# Mutations in a nanobody directed at a FeoA-like domain

The starting design is a nanobody (VHH) modelled against a bacterial ferrous iron transporter FeoA-like domain-containing protein, with its binding loops spanning a strand and a neighbouring helix. All structures and changes in binding described here come from a computational assessment of predicted interfaces, not from measurement.

Target sequence: MPLTMAGIGTEMQIKKINGRDETKRFLENLGFIIGGEIMVVSTINGNLIVKVKDSRVAVSKEMAMKIIV

Starting nanobody: QLQLVESGGGLVQPGGSLRLSCAASGFDFEFFLMAWVRQPHGKGLEYIATINNNGSKTWYSDSVKGRFTISRDNAKNTLYLQMNSLKPEDTAMYYCAKTTFLSPHPGKYDYKGQGTQVTVSS

In silico complex, binder last:
């Protein structure tokens, strides 16, 4: 399911990231990797704060819809 | 109120060093990637460096690799740029920039400060 449908505080694993190869490589450098853990911490106007590799990062709603968990 | 305030610019001789600082307020600094960009007089904005939210990853333009180091202190809401081996070509207004939320459309900045002037001349 898209990350936008995940419950807040639920630790999940990334199954797939949709998008261009350049964007996928950028996200991989930030720790968004297939099989990696991700958790939605909170929302800000539909955008997400997510925890990846023990750090929190702001992710747009549009990008979060492309992250399949 | 979102603010980015750059400081540390000045006049320096070629081969010299400067350390720029950027004080951030009005947003959750630690959640965003931050960047330095510069504008040479009469030219457009030029990308310099980006640092990720926790400081573990950095990216540099080819023009500054090996000479400049971007860093951040999230406890102080401060972004830094250490500039070494400065050249006359580095003369520009330097801006601290907040990136957007991570999105499929990278390379946009939400906000840029007022800048700090760096002048490298003999």
């Amino acid at each position: 399911m898209p990350l936008t449908m995940a419950g807040i505080g639920t630790e999940m694993q990334i199954k797939k990231i949709n998008g261009r190869d350049e964007t996928k490589r950028f996200l991989e450098n930030l720790g968004f990797i297939i099989g990696g853990e991700i958790m939605v911490v909170s929302t800000i106007n539909g955008n997400l704060i997510v925890k990846v590799k023990d750090s929190r990062v702001a992710v747009s709603k549009e990008m979060a819809m492309k992250i399949i968990v | 109120q979102l603010q980015l305030v750059e400081s540390g610019g000045g006049l320096v001789q070629p081969g010299g060093s400067l350390r720029l600082s950027c004080a951030a307020s009005g947003f959750d600094f630690e959640f965003f990637l931050m960047a330095w960009v510069r504008q040479p007089h009469g030219k457009g904005l030029e990308y310099i460096a980006t640092i990720n939210n926790n400081g573990s990853k950095t990216w540099y333009s080819d023009s500054v690799k090996g000479r400049f180091t971007i860093s951040r202190d999230n406890a102080k809401n401060t972004l830094y740029l250490q500039m070494n081996s400065l050249k006359p070509e580095d003369t520009a207004m330097y801006y601290c920039a907040k990136t957007t939320f991570l999105s499929p459309h990278p390379g946009k900045y939400d906000y840029k400060g007022q800048g700090t002037q760096v002048t490298v001349s003999s």

Residues are numbered sequentially along each chain, without an antibody numbering scheme. In the binder's first loop, CDR1, F31 rests against target I49 and R56 and forms a backbone hydrogen bond with target A58. Binder F32 also meets that alanine, while binder L33 covers F26 and L30 of the target helix.

In and beside CDR2, binder N52 meets target L30, and binder W59 lies against target F26 and L30. Binder N53 hydrogen-bonds to target S55 and the R56 backbone and touches V57. From CDR3, binder F101 reaches target V59, and binder L102 reaches target L30 and F32.

Each candidate is made from, and compared with, the parent sequence, meaning the best design up to that point.

## F31→Y, F32→I and L33→V

These mutations replace the CDR1 residues that contact target I49, R56 and A58 in the strands and F26 and L30 in the helix. Predicted binding is reduced, and the parent sequence stays. The model cannot place the candidate reliably, so no particular contact explains the loss.

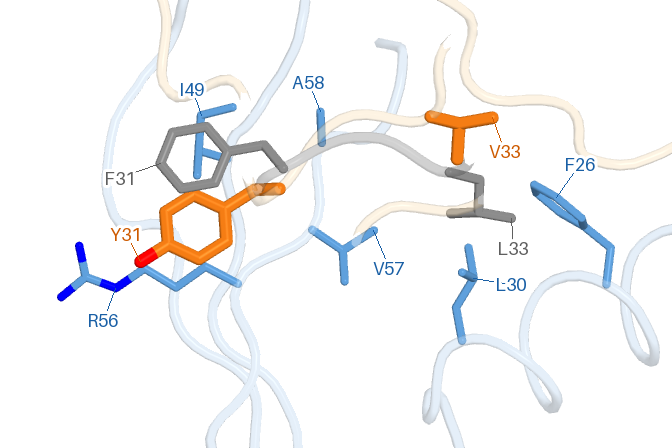
Binder F31→Y and L33→V near target F26, L30, I49 and R56, with old side chains gray, new ones orange and target residues blue. Throughout, dashed lines are the polar contacts of just the one model drawn; the text counts only contacts that most of the models share.

## F101→L

In CDR3, leucine replaces the ring that rests on target V59. Predicted binding is essentially unchanged, and the mutation is not kept. The leucine only grazes target S60, E62 and M63, which suggests that the ring's contact contributes little in this setting.

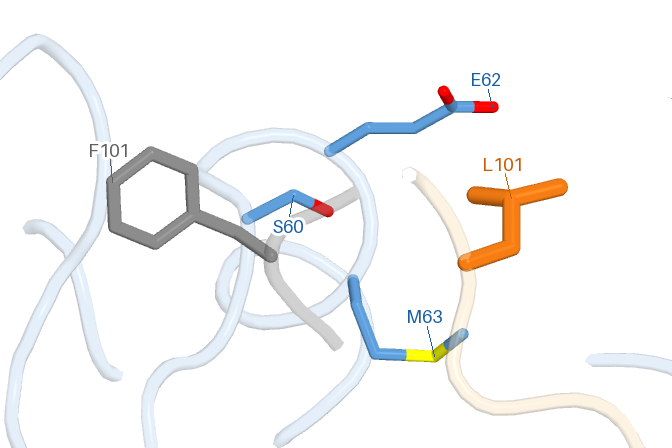
Binder F101→L near target S60, E62 and M63, with the old binder superimposed on the new pose.

## L33→G, F101→M and S103→R

Binder L33 covers target F26 and L30, binder F101 meets target V59, and binder S103 has no lasting partner. Mutating all three reduces predicted binding, so the parent sequence stands. No dependable pose emerges. Removing the leucine side chain may uncover the helix, but that effect is not isolated.

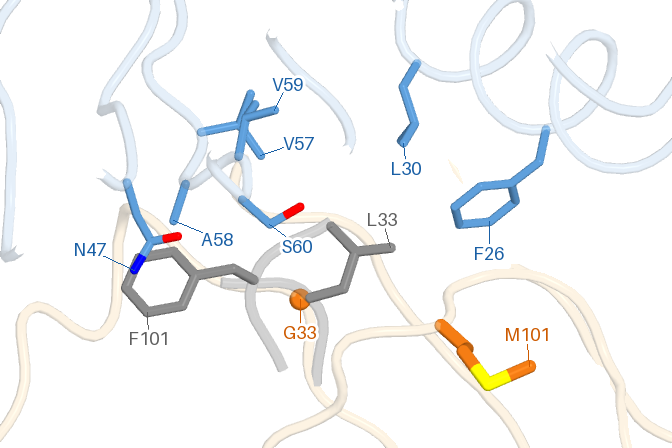
Binder F101→M and L33→G, overlaid on the earlier pose, near target F26, L30 and V59.

## N53→T, L102→V and P104→Y

This candidate alters binder N53, which hydrogen-bonds to target S55 and R56, binder L102, which meets target L30 and F32, and binder P104, which lacks a consistent contact. Predicted binding is reduced and the candidate is dropped. Its placement is uncertain, although the shorter threonine and valine might fail to reach the original partners.

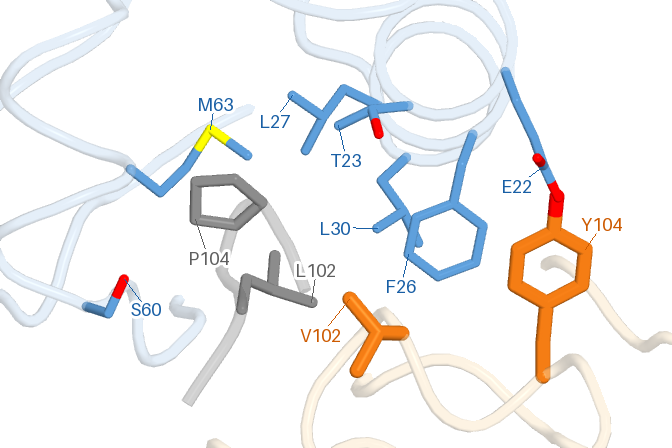
Binder L102→V and P104→Y, overlaid on the earlier pose, near target E22, F26, L27 and L30.

## N54→L, F101→M and S103→M

Binder N54 in CDR2 brushes target S55, while in CDR3 F101 meets target V59 and binder S103 has no regular contact. The mutations leave predicted binding about the same and are not carried forward. Binder L54 sits more closely against target S55, but binder M101 only skims target S60 and M103 finds no stable partner. The added nonpolar surface appears to offer little net benefit.

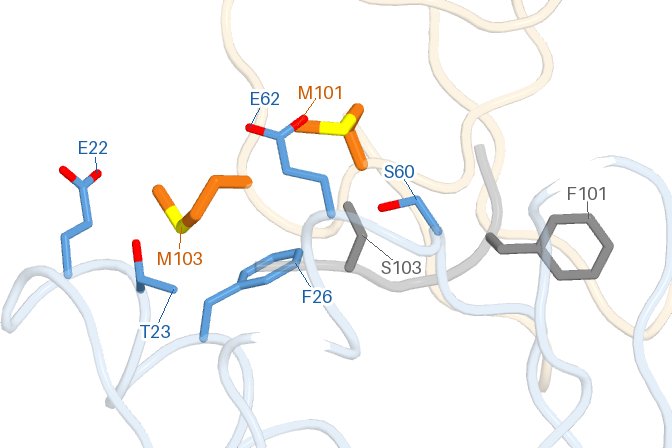
Binder F101→M and S103→M near target E22, F26, S60 and E62, with the old binder superimposed on the new pose.

## F101→D

A small, negatively charged aspartate replaces the CDR3 ring lying against target V59. Predicted binding is improved, and this candidate becomes the parent sequence. The aspartate makes only slight contact with target M63, but neighbouring binder T100 gains a backbone-to-backbone hydrogen bond with target S60. The benefit may therefore come from how the loop settles against the strand.

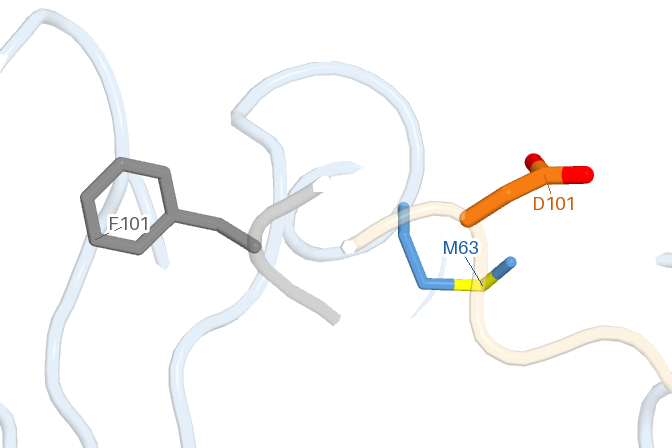
Binder F101→D beside target M63.

## F31→L, L33→V and L102→K

Binder F31 and L33 contact the target strands and helix respectively, and binder L102 now lies among target F26, L27, L30, F32, V59 and M63. With these mutations, predicted binding is greatly reduced, and the parent sequence is retained. There is no reliable pose to inspect. Burying a charged lysine in that hydrophobic pocket is a plausible cause, though the CDR1 mutations may contribute.

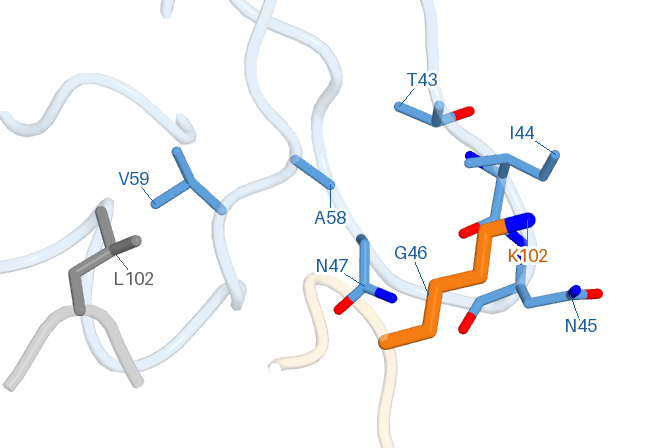
Binder L102→K, overlaid on the earlier pose, with target N45, N47, A58 and V59.

## E30→S, F31→V and F32→H

In CDR1, E30 lightly touches target R56, binder F31 leans on target I49 and R56, and binder F32 meets target A58. Together the mutations improve predicted binding, and all three join D101 in the parent sequence.

Binder V31 trades target I49 for V57 while keeping the contact with R56 and the backbone bond to A58. Binder S30 and H32 retain their predecessors' contacts, and binder N53 loses its contact with target V57. Valine favors an extended backbone and may suit this pairing with a strand, but its contribution cannot be separated from the others.

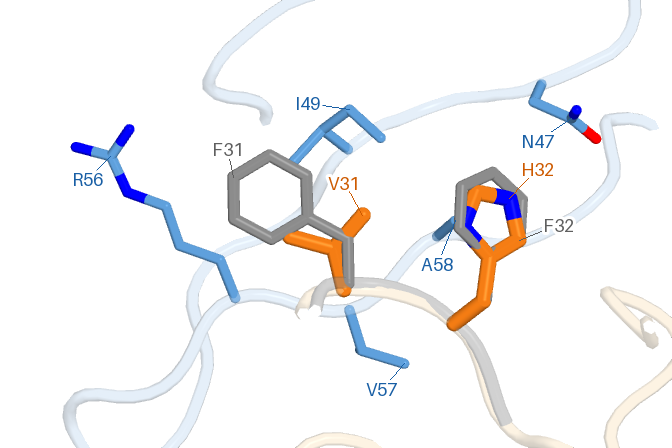
Binder F31→V and F32→H near target I49, R56, V57 and A58.

## L33→Y, W59→Y and D101→Q

Binder L33 and W59 share target F26 and L30, while binder D101 just reaches target M63. Predicted binding is sharply reduced, and none of the mutations is kept. The model finds no convincing arrangement. Two tyrosines, with different shapes from the original residues and polar hydroxyl groups, may fit this nonpolar helix face poorly.

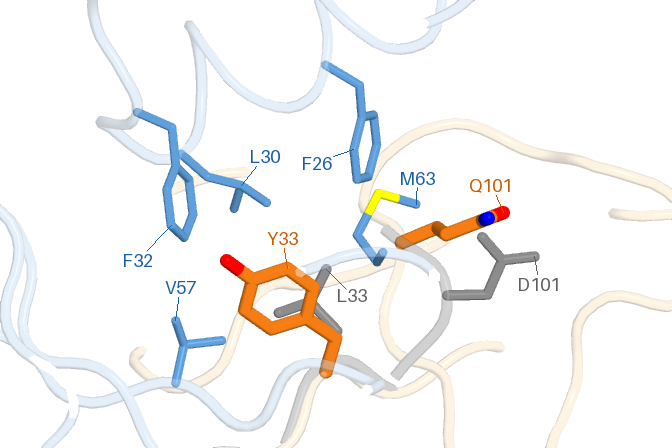
Binder L33→Y and D101→Q, overlaid on the earlier pose, near target F26, L30 and M63.

## V31→I, H32→F and T100→D

Binder V31 and H32 line target residues R56 to A58. Binder T100 contacts target N47, A58, V59 and S60, with a backbone bond to the last. The candidate shows greatly reduced predicted binding and is set aside, with no trustworthy pose. Since earlier parents accommodate binder F32, suspicion falls more on the larger isoleucine or on a charge at closely packed position 100.

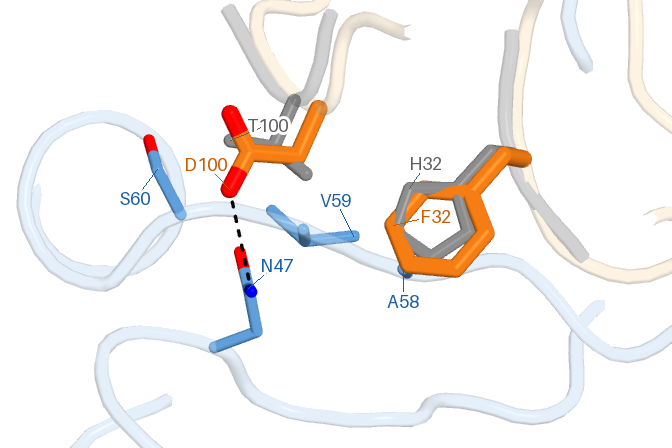
Binder T100→D and H32→F near target N47, A58, V59 and S60.

## D101→G

This mutation removes a CDR3 side chain that only brushes target M63. Predicted binding is reduced, so aspartate stays. The glycine grazes target F26 and M63, while binder N53 and L102 gain contacts with target V57 and E62 respectively. Binder T100, however, loses target N47, V59 and its backbone bond to S60. Glycine's flexibility probably loosens this stretch of the loop.

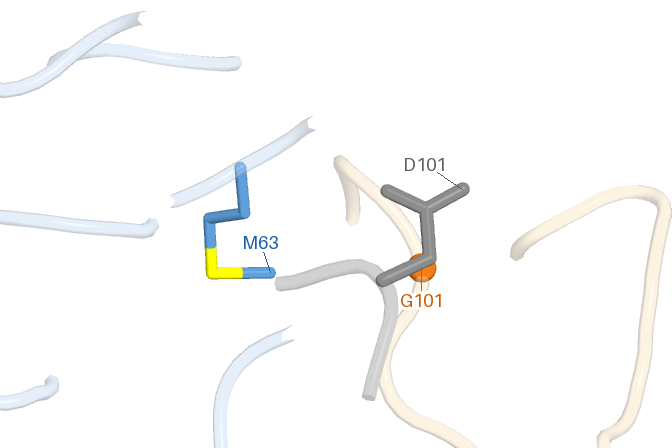
Binder D101→G beside target M63.

## V31→I, N53→P and S103→Y

Binder V31 and N53 hydrogen-bond to the target backbone at A58 and R56 respectively, and binder S103 skims target F26. A large reduction in predicted binding follows, leaving the parent sequence in place. The pose is unresolved, but proline cannot donate asparagine's hydrogen bond and may also distort CDR2.

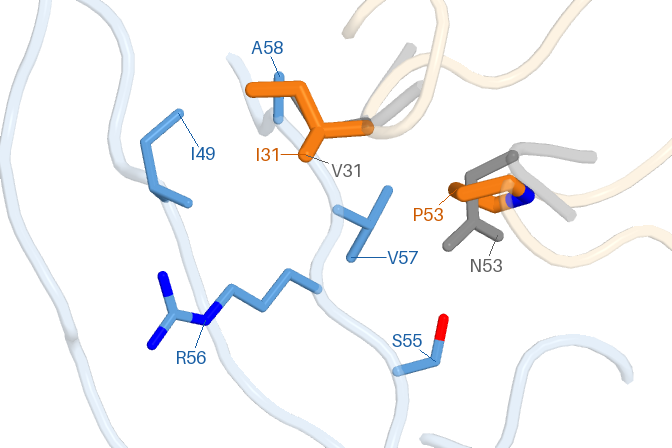
Binder V31→I and N53→P near target S55, R56, V57 and A58.

## T50→Y, N53→W and L102→F

Aromatic residues replace binder T50, which grazes target F26, binder N53, which bonds to the target R56 backbone, and binder L102 in the hydrophobic pocket. Predicted binding is reduced, and the candidate is not adopted.

Binder Y50 rests on target F26, and binder F102 adds target V57 to the pocket contacts. Binder W53 meets target L30, F32, S55 and V57 and hydrogen-bonds to S55 instead of R56. Binder D101 also gains a hydrogen bond to target S60. These more extensive contacts do not explain the loss, though crowding or the missing bond to target R56 might.

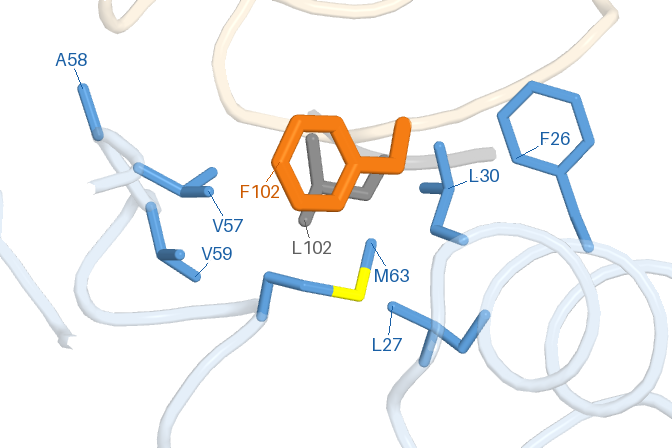
Binder L102→F among target F26, L27, L30, V57, V59 and M63.

## L33→I, W59→P and P104→N

All three binder positions touch target F26, with L33 and W59 also meeting target L30 and binder P104 meeting target E22. The mutations reduce predicted binding and are discarded.

Binder I33 now contacts target L30 and V57, binder P59 contacts target N29 and L30, and binder N104 has no persistent partner. Binder L102 also loses target F32 and V59. New contacts from binder T50 to target F26 and L30, and from binder N53 to target V57, apparently cannot offset the disturbed packing around the helix.

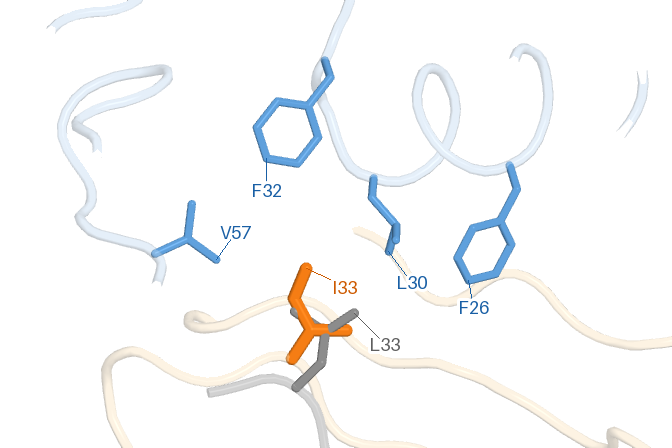
Binder L33→I near target F26, L30, F32 and V57.

## V31→W, W59→L and H105→D

Binder V31 pairs with the target strand, binder W59 covers target F26 and L30, and H105 in CDR3 hydrogen-bonds to target E22. Predicted binding is much reduced, and the parent sequence remains. Without a credible pose, the reasons are conjectural: tryptophan may crowd the strand, leucine may cover less of the helix, and aspartate may repel target E22.

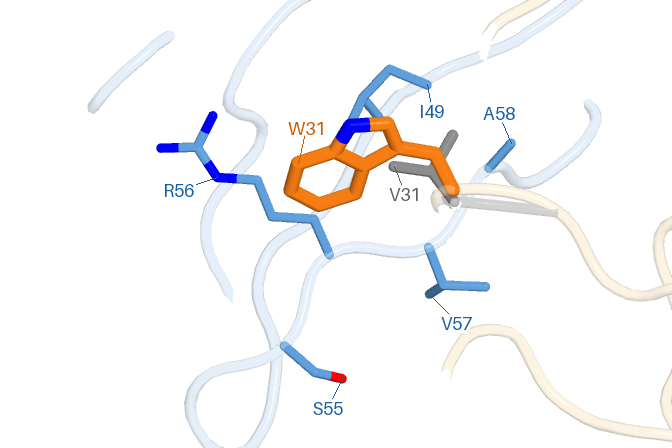
Binder V31→W, overlaid on the earlier pose, near target I49, R56, V57 and A58.

## N53→P, K57→V and T100→N

Binder N53 and T100 bond to the target backbone at R56 and S60, while K57 in CDR2 lightly touches target N29. Here predicted binding is strongly reduced, and the mutations are not retained. The candidate cannot be positioned with confidence. It may disturb attachments at both ends of the target strand at once.

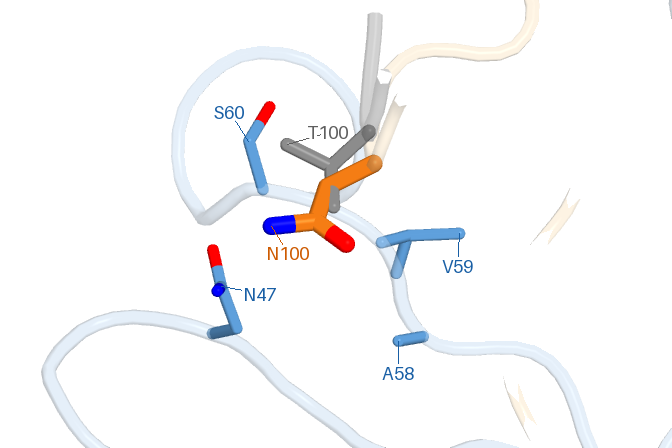
Binder T100→N near target N47, A58, V59 and S60.

## S30→E, N54→Q and D101→F

Binder S30, N54 and D101 make only glancing contacts with target R56, S55 and M63 respectively. Their replacement greatly improves predicted binding, and this candidate becomes the parent sequence.

Binder E30 forms a salt bridge with target R56, binder Q54 rests on target S55, and binder F101 lies against target S60. Binder N53 regains target V57. Longer side chains plausibly close gaps around the interface, although no single mutation can be credited. E30 and F101 are both starting residues whose removal accompanied earlier gains, so their value seems to depend on the surrounding sequence.

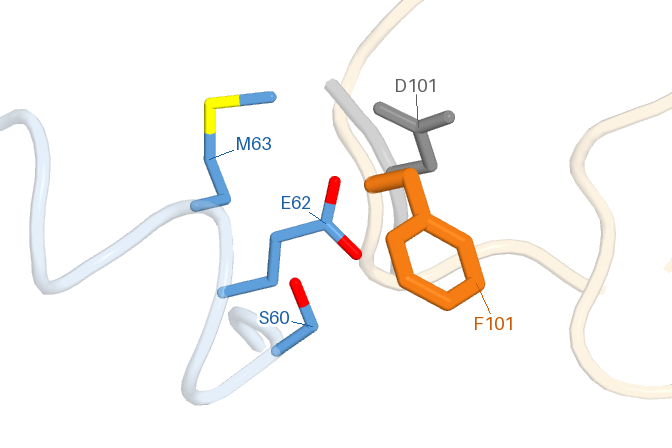
Binder D101→F near target S60, E62 and M63.

## The design carrying F31→V, F32→H and N54→Q

This last candidate is the best overall. It differs from the start only at positions 31, 32 and 54, yet its predicted binding is greatly improved, and its interface is modelled with confidence.

Final nanobody: QLQLVESGGGLVQPGGSLRLSCAASGFDFEVHLMAWVRQPHGKGLEYIATINNQGSKTWYSDSVKGRFTISRDNAKNTLYLQMNSLKPEDTAMYYCAKTTFLSPHPGKYDYKGQGTQVTVSS

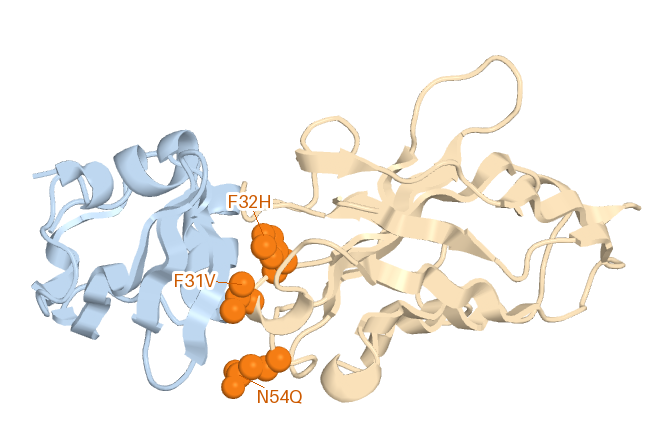
The whole final complex, with the target pale blue, the binder pale orange and side chains that differ from the start as orange spheres.

The predictions favor a binder that holds the target strand through its backbone. Binder V31 bonds to target A58, binder N53 to target R56 and binder T100 to target S60. The preferred combination has a compact branched residue at 31, histidine at 32, a small hydrogen-bond donor at 53 and threonine at 100.

Beside the strand, the predictions favor well-fitted hydrophobic side chains. Binder L33 and W59 cover target F26 and L30, binder P104 adds to the cover of target F26, and binder L102 fills the pocket between the helices and the strand. Around this core, binder E30 and K108 form salt bridges with target R56 and E62, and binder Q54 meets target S55. Position 101 accepts aspartate or phenylalanine according to context, and fares best in designs where T100 keeps its backbone bond.

The predictions argue most directly against glycine at binder position 101. Less certainly, because these mutations occur only in combinations, they disfavor charge at 100 or 102, proline at 53, added aromatic bulk at 31, 53 or 102, and replacement of the leucine and tryptophan that cover the target helix.